# Redesigning an antibody against ribosomal protein L7AE

The target is LSU ribosomal protein L7AE from unclassified Oscillospiraceae: MTEEDKILRFIGLAMRAGKVVSGFDATVSAMRAGQCRLLILSKDISANTLNKLMDRAAECDDDQLAAYSFATARQLGDAIGRTDRAVLAITDEGFASKLAQMIEEIDDTKEIC

The starting antibody Fv, numbered sequentially along each chain, is: VH: EVQLQQSGAELVKPGASVKLSCTASGFNVGSNSMHWVKQRPEKGLEWIGRIRSVFGLTKYDPKFQDKATITADTSSNTAYLQLSSLTSEDTAVYYCAGFFVPALKYWGQGTTLTVSS VL: DIQMTQSPASLSASVGETVTITCRASGNIDNKLAWYQQKQGKSPQLLVYNANNLADGVPSRFSGSGSGTQYSLKINSLQPEDFGSYYCQHDYNSPLTFGGGTKLEIK

Predicted structure:
Amino acid sequence: MTEEDKILRFIGLAMRAGKVVSGFDATVSAMRAGQCRLLILSKDISANTLNKLMDRAAECDDDQLAAYSFATARQLGDAIGRTDRAVLAITDEGFASKLAQMIEEIDDTKEIC
Amino acid sequence: EVQLQQSGAELVKPGASVKLSCTASGFNVGSNSMHWVKQRPEKGLEWIGRIRSVFGLTKYDPKFQDKATITADTSSNTAYLQLSSLTSEDTAVYYCAGFFVPALKYWGQGTTLTVSS
Amino acid sequence: DIQMTQSPASLSASVGETVTITCRASGNIDNKLAWYQQKQGKSPQLLVYNANNLADGVPSRFSGSGSGTQYSLKINSLQPEDFGSYYCQHDYNSPLTFGGGTKLEIK
């Protein structure tokens, strides 16, 4: 099982725990409520969707919110039992920290080769 | 392993400007906020501000609003602190720090800035 | 803006003693408080985040507590390597201000 597959399965676990919101509108609502701890953006997110998300993020002042580009929208949707999802928000600090660590380790693994 | 490597010590004259750098490895500057912290002897740590590069957003402590400019270059994984109109009050060690949820977990080694006539 | 008042400013204690450092925020920070240790000539190191969680590798003799506006860092059974300066910082909203620091000297 690839490291990417492990991350996708862990996203699925976070979804089953009720700690994932998906889609643009739900993510914006969670950002406004201060509930987002990590954003996962698909690598194939459209420039239009990304720019709209950036505009909404500028309306929020949350110094704890990080964002990573990871996987495709298809992969993210499959991981949470939905159709394609360009944006996921992790709302739990524990899941967010672990997911961020796992995504960073993929880059470290490439450098070790 | 995460490393934040800061630029070397600077000796500059009053009235000049300086640009300090902080290059990350094992830590994505584009994904996480980068913070700058000033430390003068006897004054402790002072938060200057931070940049969230993915959103193009900066924030500063008002005390530094007209003194400091924080930028980043995600392609080189580097954050910058520019200080303008230098005075003796700007003599300090400057740290970069990386936020990695849920705290400022990673710190650079510090850059000593000396402002002297 | 939220101000952090840290006390004491300096403290001398012997090896084996228990010490407590406090921080008071000028408004509620909802446990969004970190503690840092800075040894002489070194960068700050994270000890505690979210008021009461130890960072990886921090000895269990350190503990954080508090809520609302009042927070404490406790060091049980003080060791020689614990001398240095300690800072609290909130990250509730910008600016993310630090406390004034506590210099801990070992007798």

Every structure and effect on binding here is a computer prediction, not a measurement.

## Step 1: VH F55E and F100Y

Q: Does this variant hold the target more tightly?

A: Seemingly not; its predicted grip loosens sharply, and no reliable pose emerges. In the starting design, our baseline, VH F55 in CDR-H2 rests against target L39, M54 and A57, while VH F100 in CDR-H3 lies along target A100, Q101 and E104. Glutamate plausibly suits the first, greasy patch poorly, though the tyrosine's added hydroxyl may matter too.

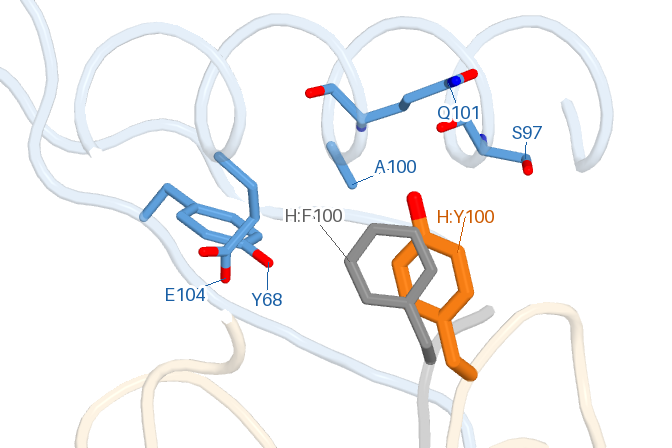
VH F100Y overlaid on the baseline pose near target A100, Q101 and E104, with the old side chain gray, the new orange and the target blue. Dashes in these pictures mark polar contacts in a single prediction; only those that persist from model to model count as bonds in the text.

## Step 2: VH S31Y and F100T

Q: True or false: these swaps would boost affinity.

A: False; predicted affinity stays about level, so the baseline stands. In CDR-H1, VH S31 hydrogen-bonds to the target's A67 backbone; tyrosine instead nestles against target L41, L50, A67 and S69. VH T100 trades ring packing for hydrogen bonds to target Y68 and E104. The pose shifts, and gains apparently offset losses.

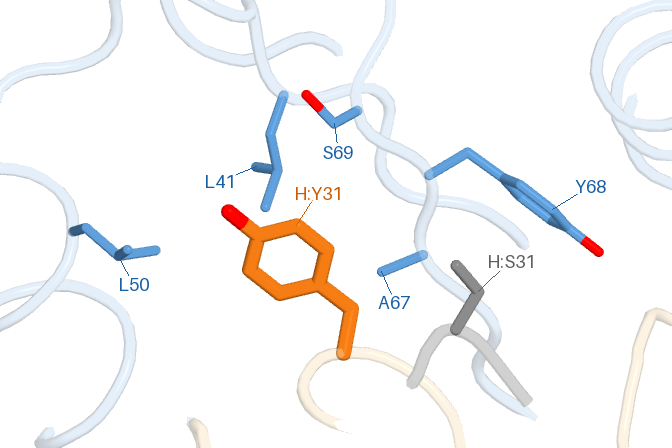
VH S31Y beside target L41, L50 and A67.

## Step 3: VH R52P, V54Y and F99W

Q: Would you expect these to loosen the binder's hold?

A: No, the modelled hold is about unchanged, and the baseline stays. Proline forfeits VH R52's hydrogen bond to the target's D62 backbone. VH Y54 reaches target I112 instead of A67, and VH W99 still leans on target Q64. A new bond from VH S53 to the target's L65 backbone may help compensate.

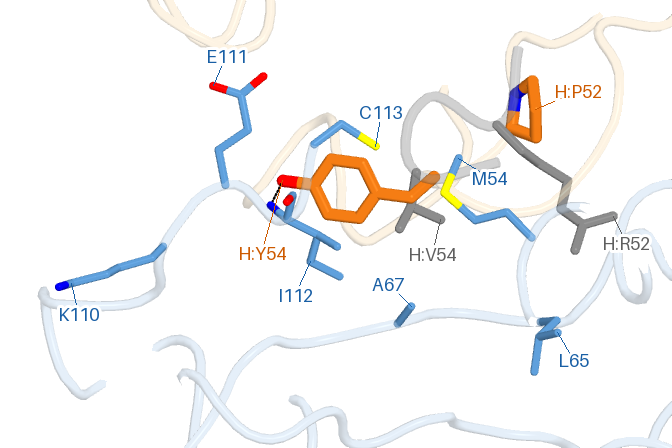
VH V54Y and R52P near target L65, A67 and I112.

## Step 4: VH F27Y and P102N

Q: Is this variant worth pursuing for binding?

A: No, it is predicted to bind far worse, with its placement uncertain. VH F27 only grazes target E104, while VH P102 sits against target E93. Losing proline might relax a useful CDR-H3 shape, but the contacts cannot settle that.

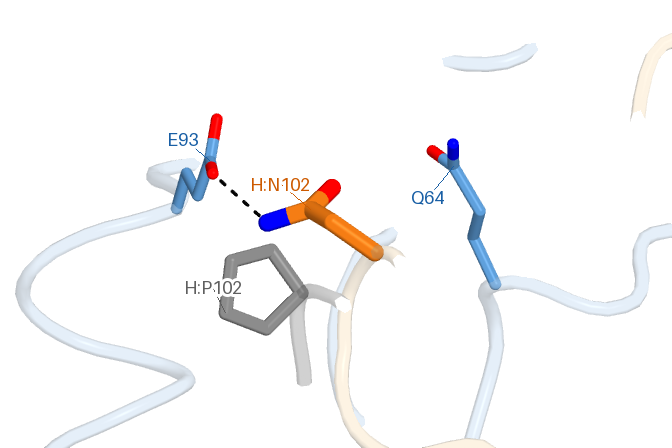
VH P102N with target Q64 and E93.

## Step 5: VH K59Y and F99I, VL K32N

Q: Does this combination grip more tightly?

A: Seemingly not; the computed grip is much weaker and the pose unresolved. The swaps remove VH K59's salt bridge to target D61 and VH F99's ring beside target Q64. VL K32 hydrogen-bonds to that glutamine but sits near the like-charged target R37. Any relief from that repulsion appears outweighed.

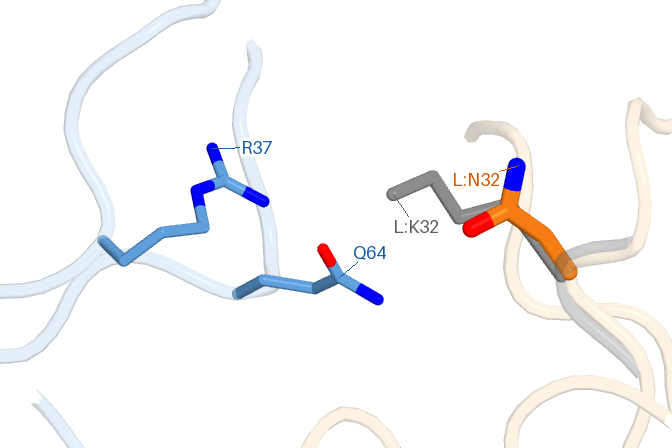
VL K32N overlaid on the baseline pose beside target R37 and Q64.

## Step 6: VH P102G, VL S94K

Q: True or false: this pair would raise affinity.

A: False; predicted affinity goes down, and no dependable pose results. Lysine looks suited to the target's acidic loop, but it replaces a serine in CDR-L3 that already hydrogen-bonds to target D63. Glycine, meanwhile, removes the proline ring from beside target E93 and may make CDR-H3 floppier.

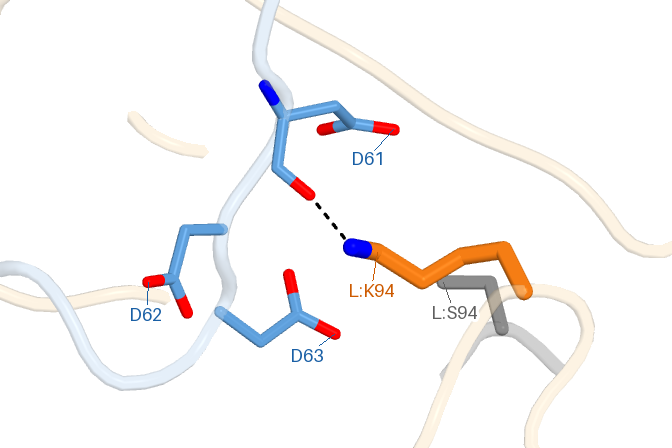
VL S94K near target D61, D62 and D63.

## Step 7: VH N32Y and R50Y

Q: Would you expect these tyrosines to loosen the hold?

A: Yes, the predicted hold loosens greatly, leaving the arrangement in doubt. VH N32 hydrogen-bonds to target Y68, and VH R50 forms salt bridges with target D61 and D63. Tyrosine may crowd the first site and cannot supply positive charge at the second.

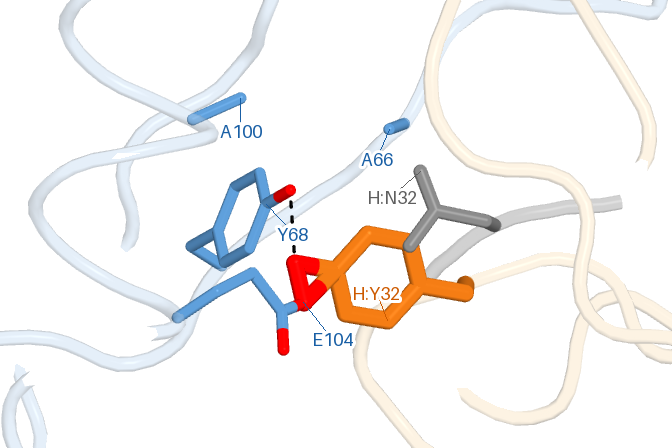
VH N32Y near target A66, Y68 and E104.

## Step 8: VH F27L and S33T, VL N50D

Q: Is this trio worth pursuing?

A: No, its modelled binding is far worse, with no settled pose. VH F27 and S33 merely brush the target, but VL N50 in CDR-L2 hydrogen-bonds to target E93. Aspartate there could repel the glutamate, although the VH swaps could also disturb CDR-H1.

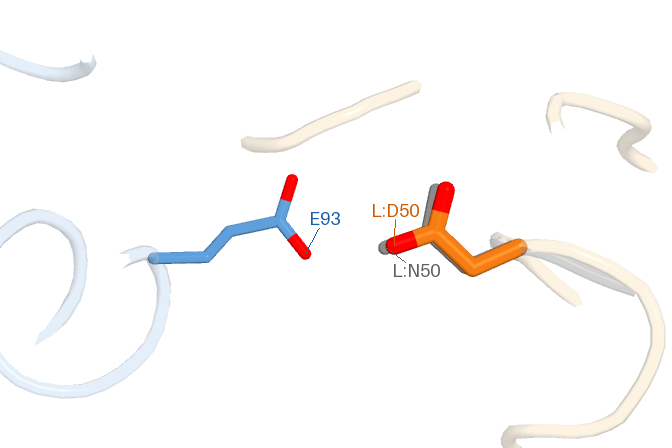
VL N50D overlaid on the baseline pose beside target E93.

## Step 9: VH S31I and F99Y

Q: Does this variant hold on more tightly?

A: Seemingly not; its predicted grip is far looser and its position unclear. Isoleucine lacks serine's hydroxyl for bonding to the target's A67 backbone, and tyrosine enlarges the ring beside target Q64. Yet both positions accept bulkier residues in steps 2 and 3, so the contacts leave this unexplained.

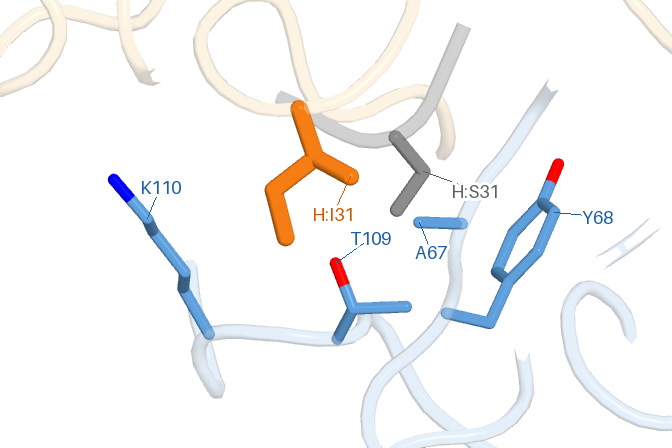
VH S31I near target A67 and Y68.

## Step 10: VH N28R, VL Y92L

Q: True or false: these swaps would strengthen binding.

A: True; predicted affinity rises greatly, and this becomes the baseline. VH N28 offers only a backbone hydrogen bond to target E104. Arginine keeps it, adds a salt bridge to E104, bonds to the target's I103 backbone and lies against target Y68 and I103, though VH K59's bridge to target D61 lapses. VL 92 has no lasting contact before or after. A long, positive side chain at this acidic helix end is the likelier explanation, but neither swap is tested alone.

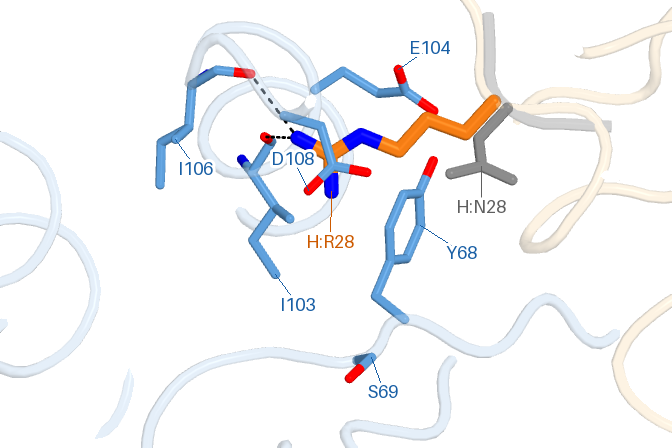
VH N28R among target Y68, I103 and E104.

## Step 11: VH V29I, VL K32R and D91N

Q: Would you expect these conservative swaps to loosen the hold?

A: Yes, the computed hold loosens markedly, and the pose becomes unreliable. VH V29 makes no consistent contact, VL K32 lies near target R37, and VL D91 hydrogen-bonds to target Q64. Keeping a positive charge near R37 while removing an acid might worsen repulsion, or isoleucine might distort CDR-H1.

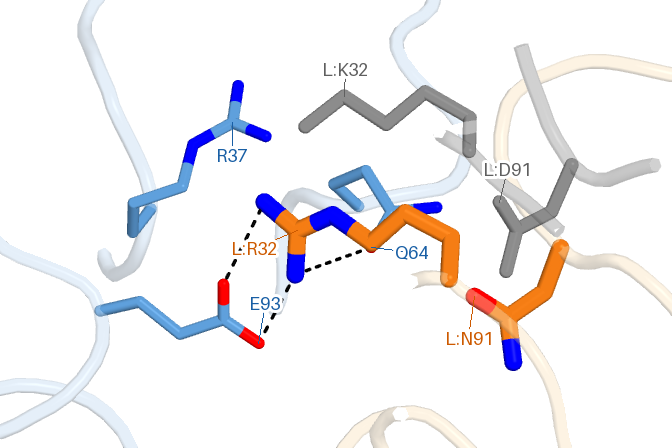
VL K32R and D91N with target R37, Q64 and E93.

## Step 12: VH N32L and R50S, VL S94V

Q: Is this combination worth pursuing for binding?

A: No, it is predicted to bind much worse and finds no convincing placement. Leucine cannot reproduce VH N32's hydrogen bonds to target Y68 and E104. Serine lacks VH R50's charge for target D61 and D63, and valine lacks VL S94's hydroxyl for D63. Any of these polar losses could contribute.

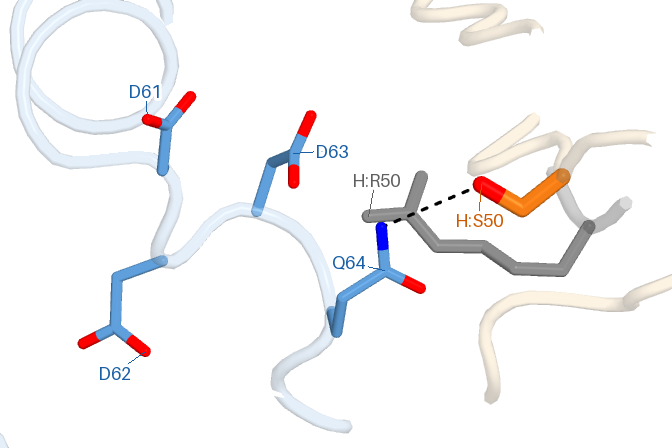
VH R50S near target D61 and D63.

## Step 13: VH R52Y, F55I and L57E

Q: Does this CDR-H2 variant grip more tightly?

A: Seemingly not; the modelled grip weakens sharply. Tyrosine keeps VH R52's bond to the target's L65 backbone but loses its salt bridge to target D61. VH I55 touches target M54, A57 and A58 without reaching L39, as phenylalanine does. VH E57 gives up leucine's packing and only skims target A58; its charge may also be unwelcome near D61, which loses its bridge to VH R50.

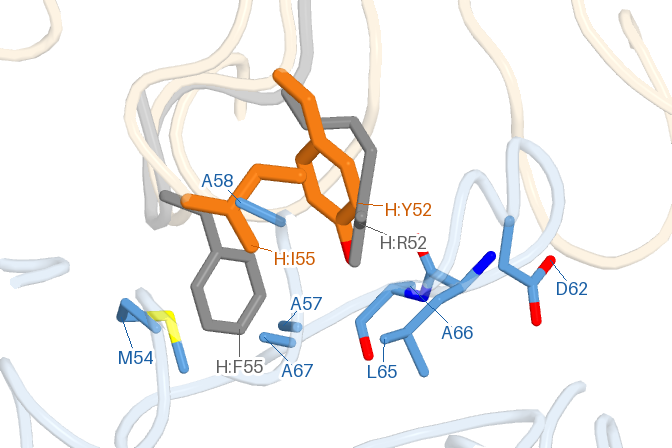
VH F55I and R52Y near target M54, A57, D62 and L65.

## Step 14: VH R28K, S31N and P102L

Q: True or false: these would boost affinity.

A: False; predicted affinity falls steeply, and no trustworthy pose remains. Lysine keeps the charge but may not match arginine's hydrogen bonding around target I103 and E104. The other swaps alter VH S31's fit against target A67 and remove the proline beside target E93, so the cause is unresolved.

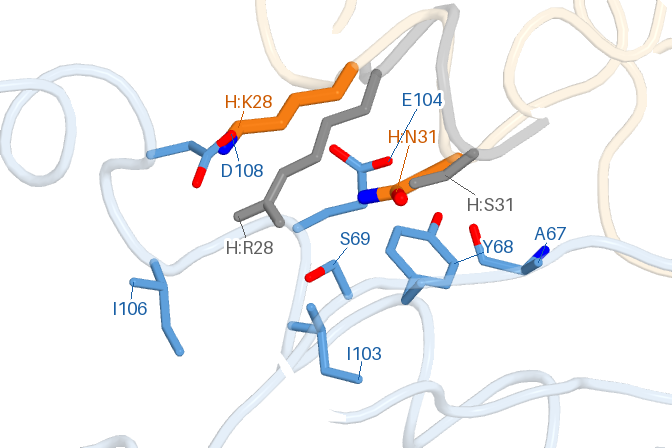
VH R28K and S31N overlaid on the baseline pose near target A67, I103 and E104.

## Step 15: VH V54F and V101I, VL D91N

Q: Would you expect this trio to loosen the hold?

A: No, it tightens the predicted hold and becomes the baseline. VH V54 hardly reaches target L41 and A67, whereas phenylalanine settles against both. VH I101 exchanges valine's contacts with target S97 for packing against A66, E93 and A96. VL N91 keeps only the backbone bond to target Q64, while VL K32 gains a salt bridge to target E93. Fuller hydrophobic packing plausibly helps, despite some lost contacts at VH F55 and L57. VL D91N, also in step 11, is evidently tolerable in this company.

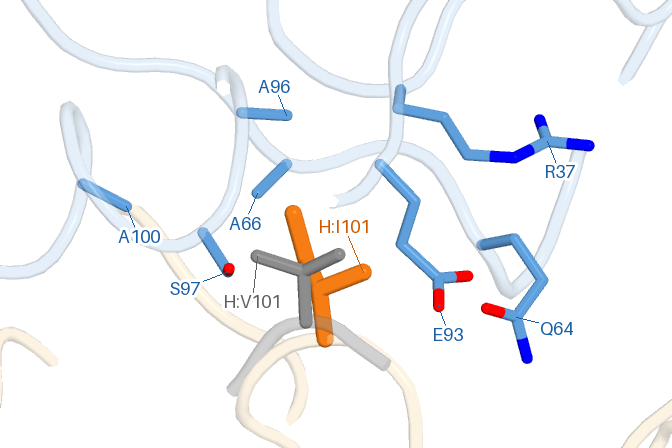
VH V101I among target A66, E93, A96 and S97.

## Step 16: VH R50K, F54W and L57P

Q: Is this variant worth pursuing?

A: No, its computed binding is far worse. VH K50 keeps the salt bridges to target D61 and D63. Tryptophan leaves target L41 for M54 and I112 while still touching A67, and proline gives up most of leucine's contact with target A58 and D61. Bridges from VH R52 to target D61 and VL K32 to target E93 also vanish, perhaps because CDR-H2 changes shape.

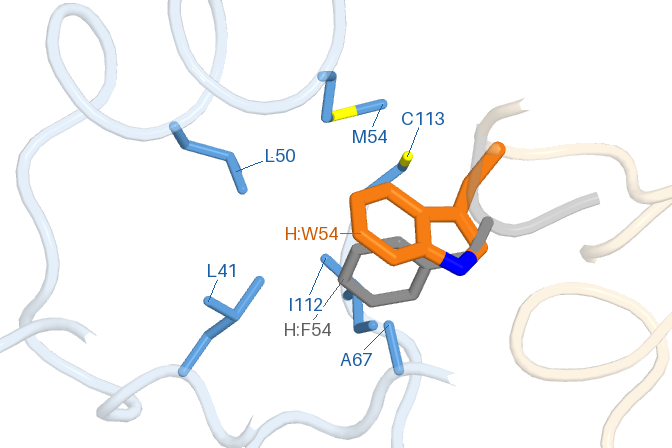
VH F54W near target L41, M54, A67 and I112.

## The final design

The best design comes from step 15 and carries VH N28R, V54F and V101I with VL D91N and Y92L. It is predicted to bind far better than the start, with a confidently modelled interface.

Its sequence is: VH: EVQLQQSGAELVKPGASVKLSCTASGFRVGSNSMHWVKQRPEKGLEWIGRIRSFFGLTKYDPKFQDKATITADTSSNTAYLQLSSLTSEDTAVYYCAGFFIPALKYWGQGTTLTVSS VL: DIQMTQSPASLSASVGETVTITCRASGNIDNKLAWYQQKQGKSPQLLVYNANNLADGVPSRFSGSGSGTQYSLKINSLQPEDFGSYYCQHNLNSPLTFGGGTKLEIK

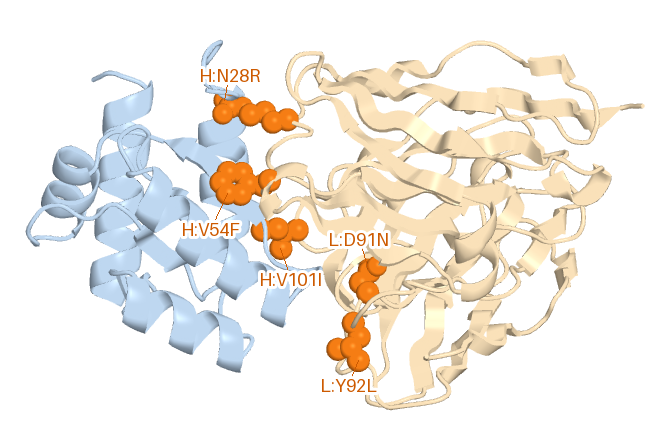
The final complex, with the target pale blue, the binder pale orange and side chains that differ from the start as orange spheres.

## What this target wants

The predictions favor positive charge facing the target's acidic regions. VH R28 reaches target E104 and, in the final model, E111. VH R50, R52 and K59 gather around target D61, with VH R50 also bridging to D63.

They favor hydrophobic side chains between those regions: VH F54 and F55 against target L39, L41, A57 and A67, VH L57 against target A58, and VH I101 against target A66 and A96. Small polar residues complete the fit, with VH S31 at target A67, VH N32 at Y68, VL N50 at E93 and VL S94 at D63. VH 31, 52 and 100 allow some alternatives without predicted gain.

The predictions discourage acids at VH 55, VH 57 or VL 50, and replacing VH N32, R50 or P102 or VL S94. Because every step bundles swaps, these preferences remain inferences about any single position.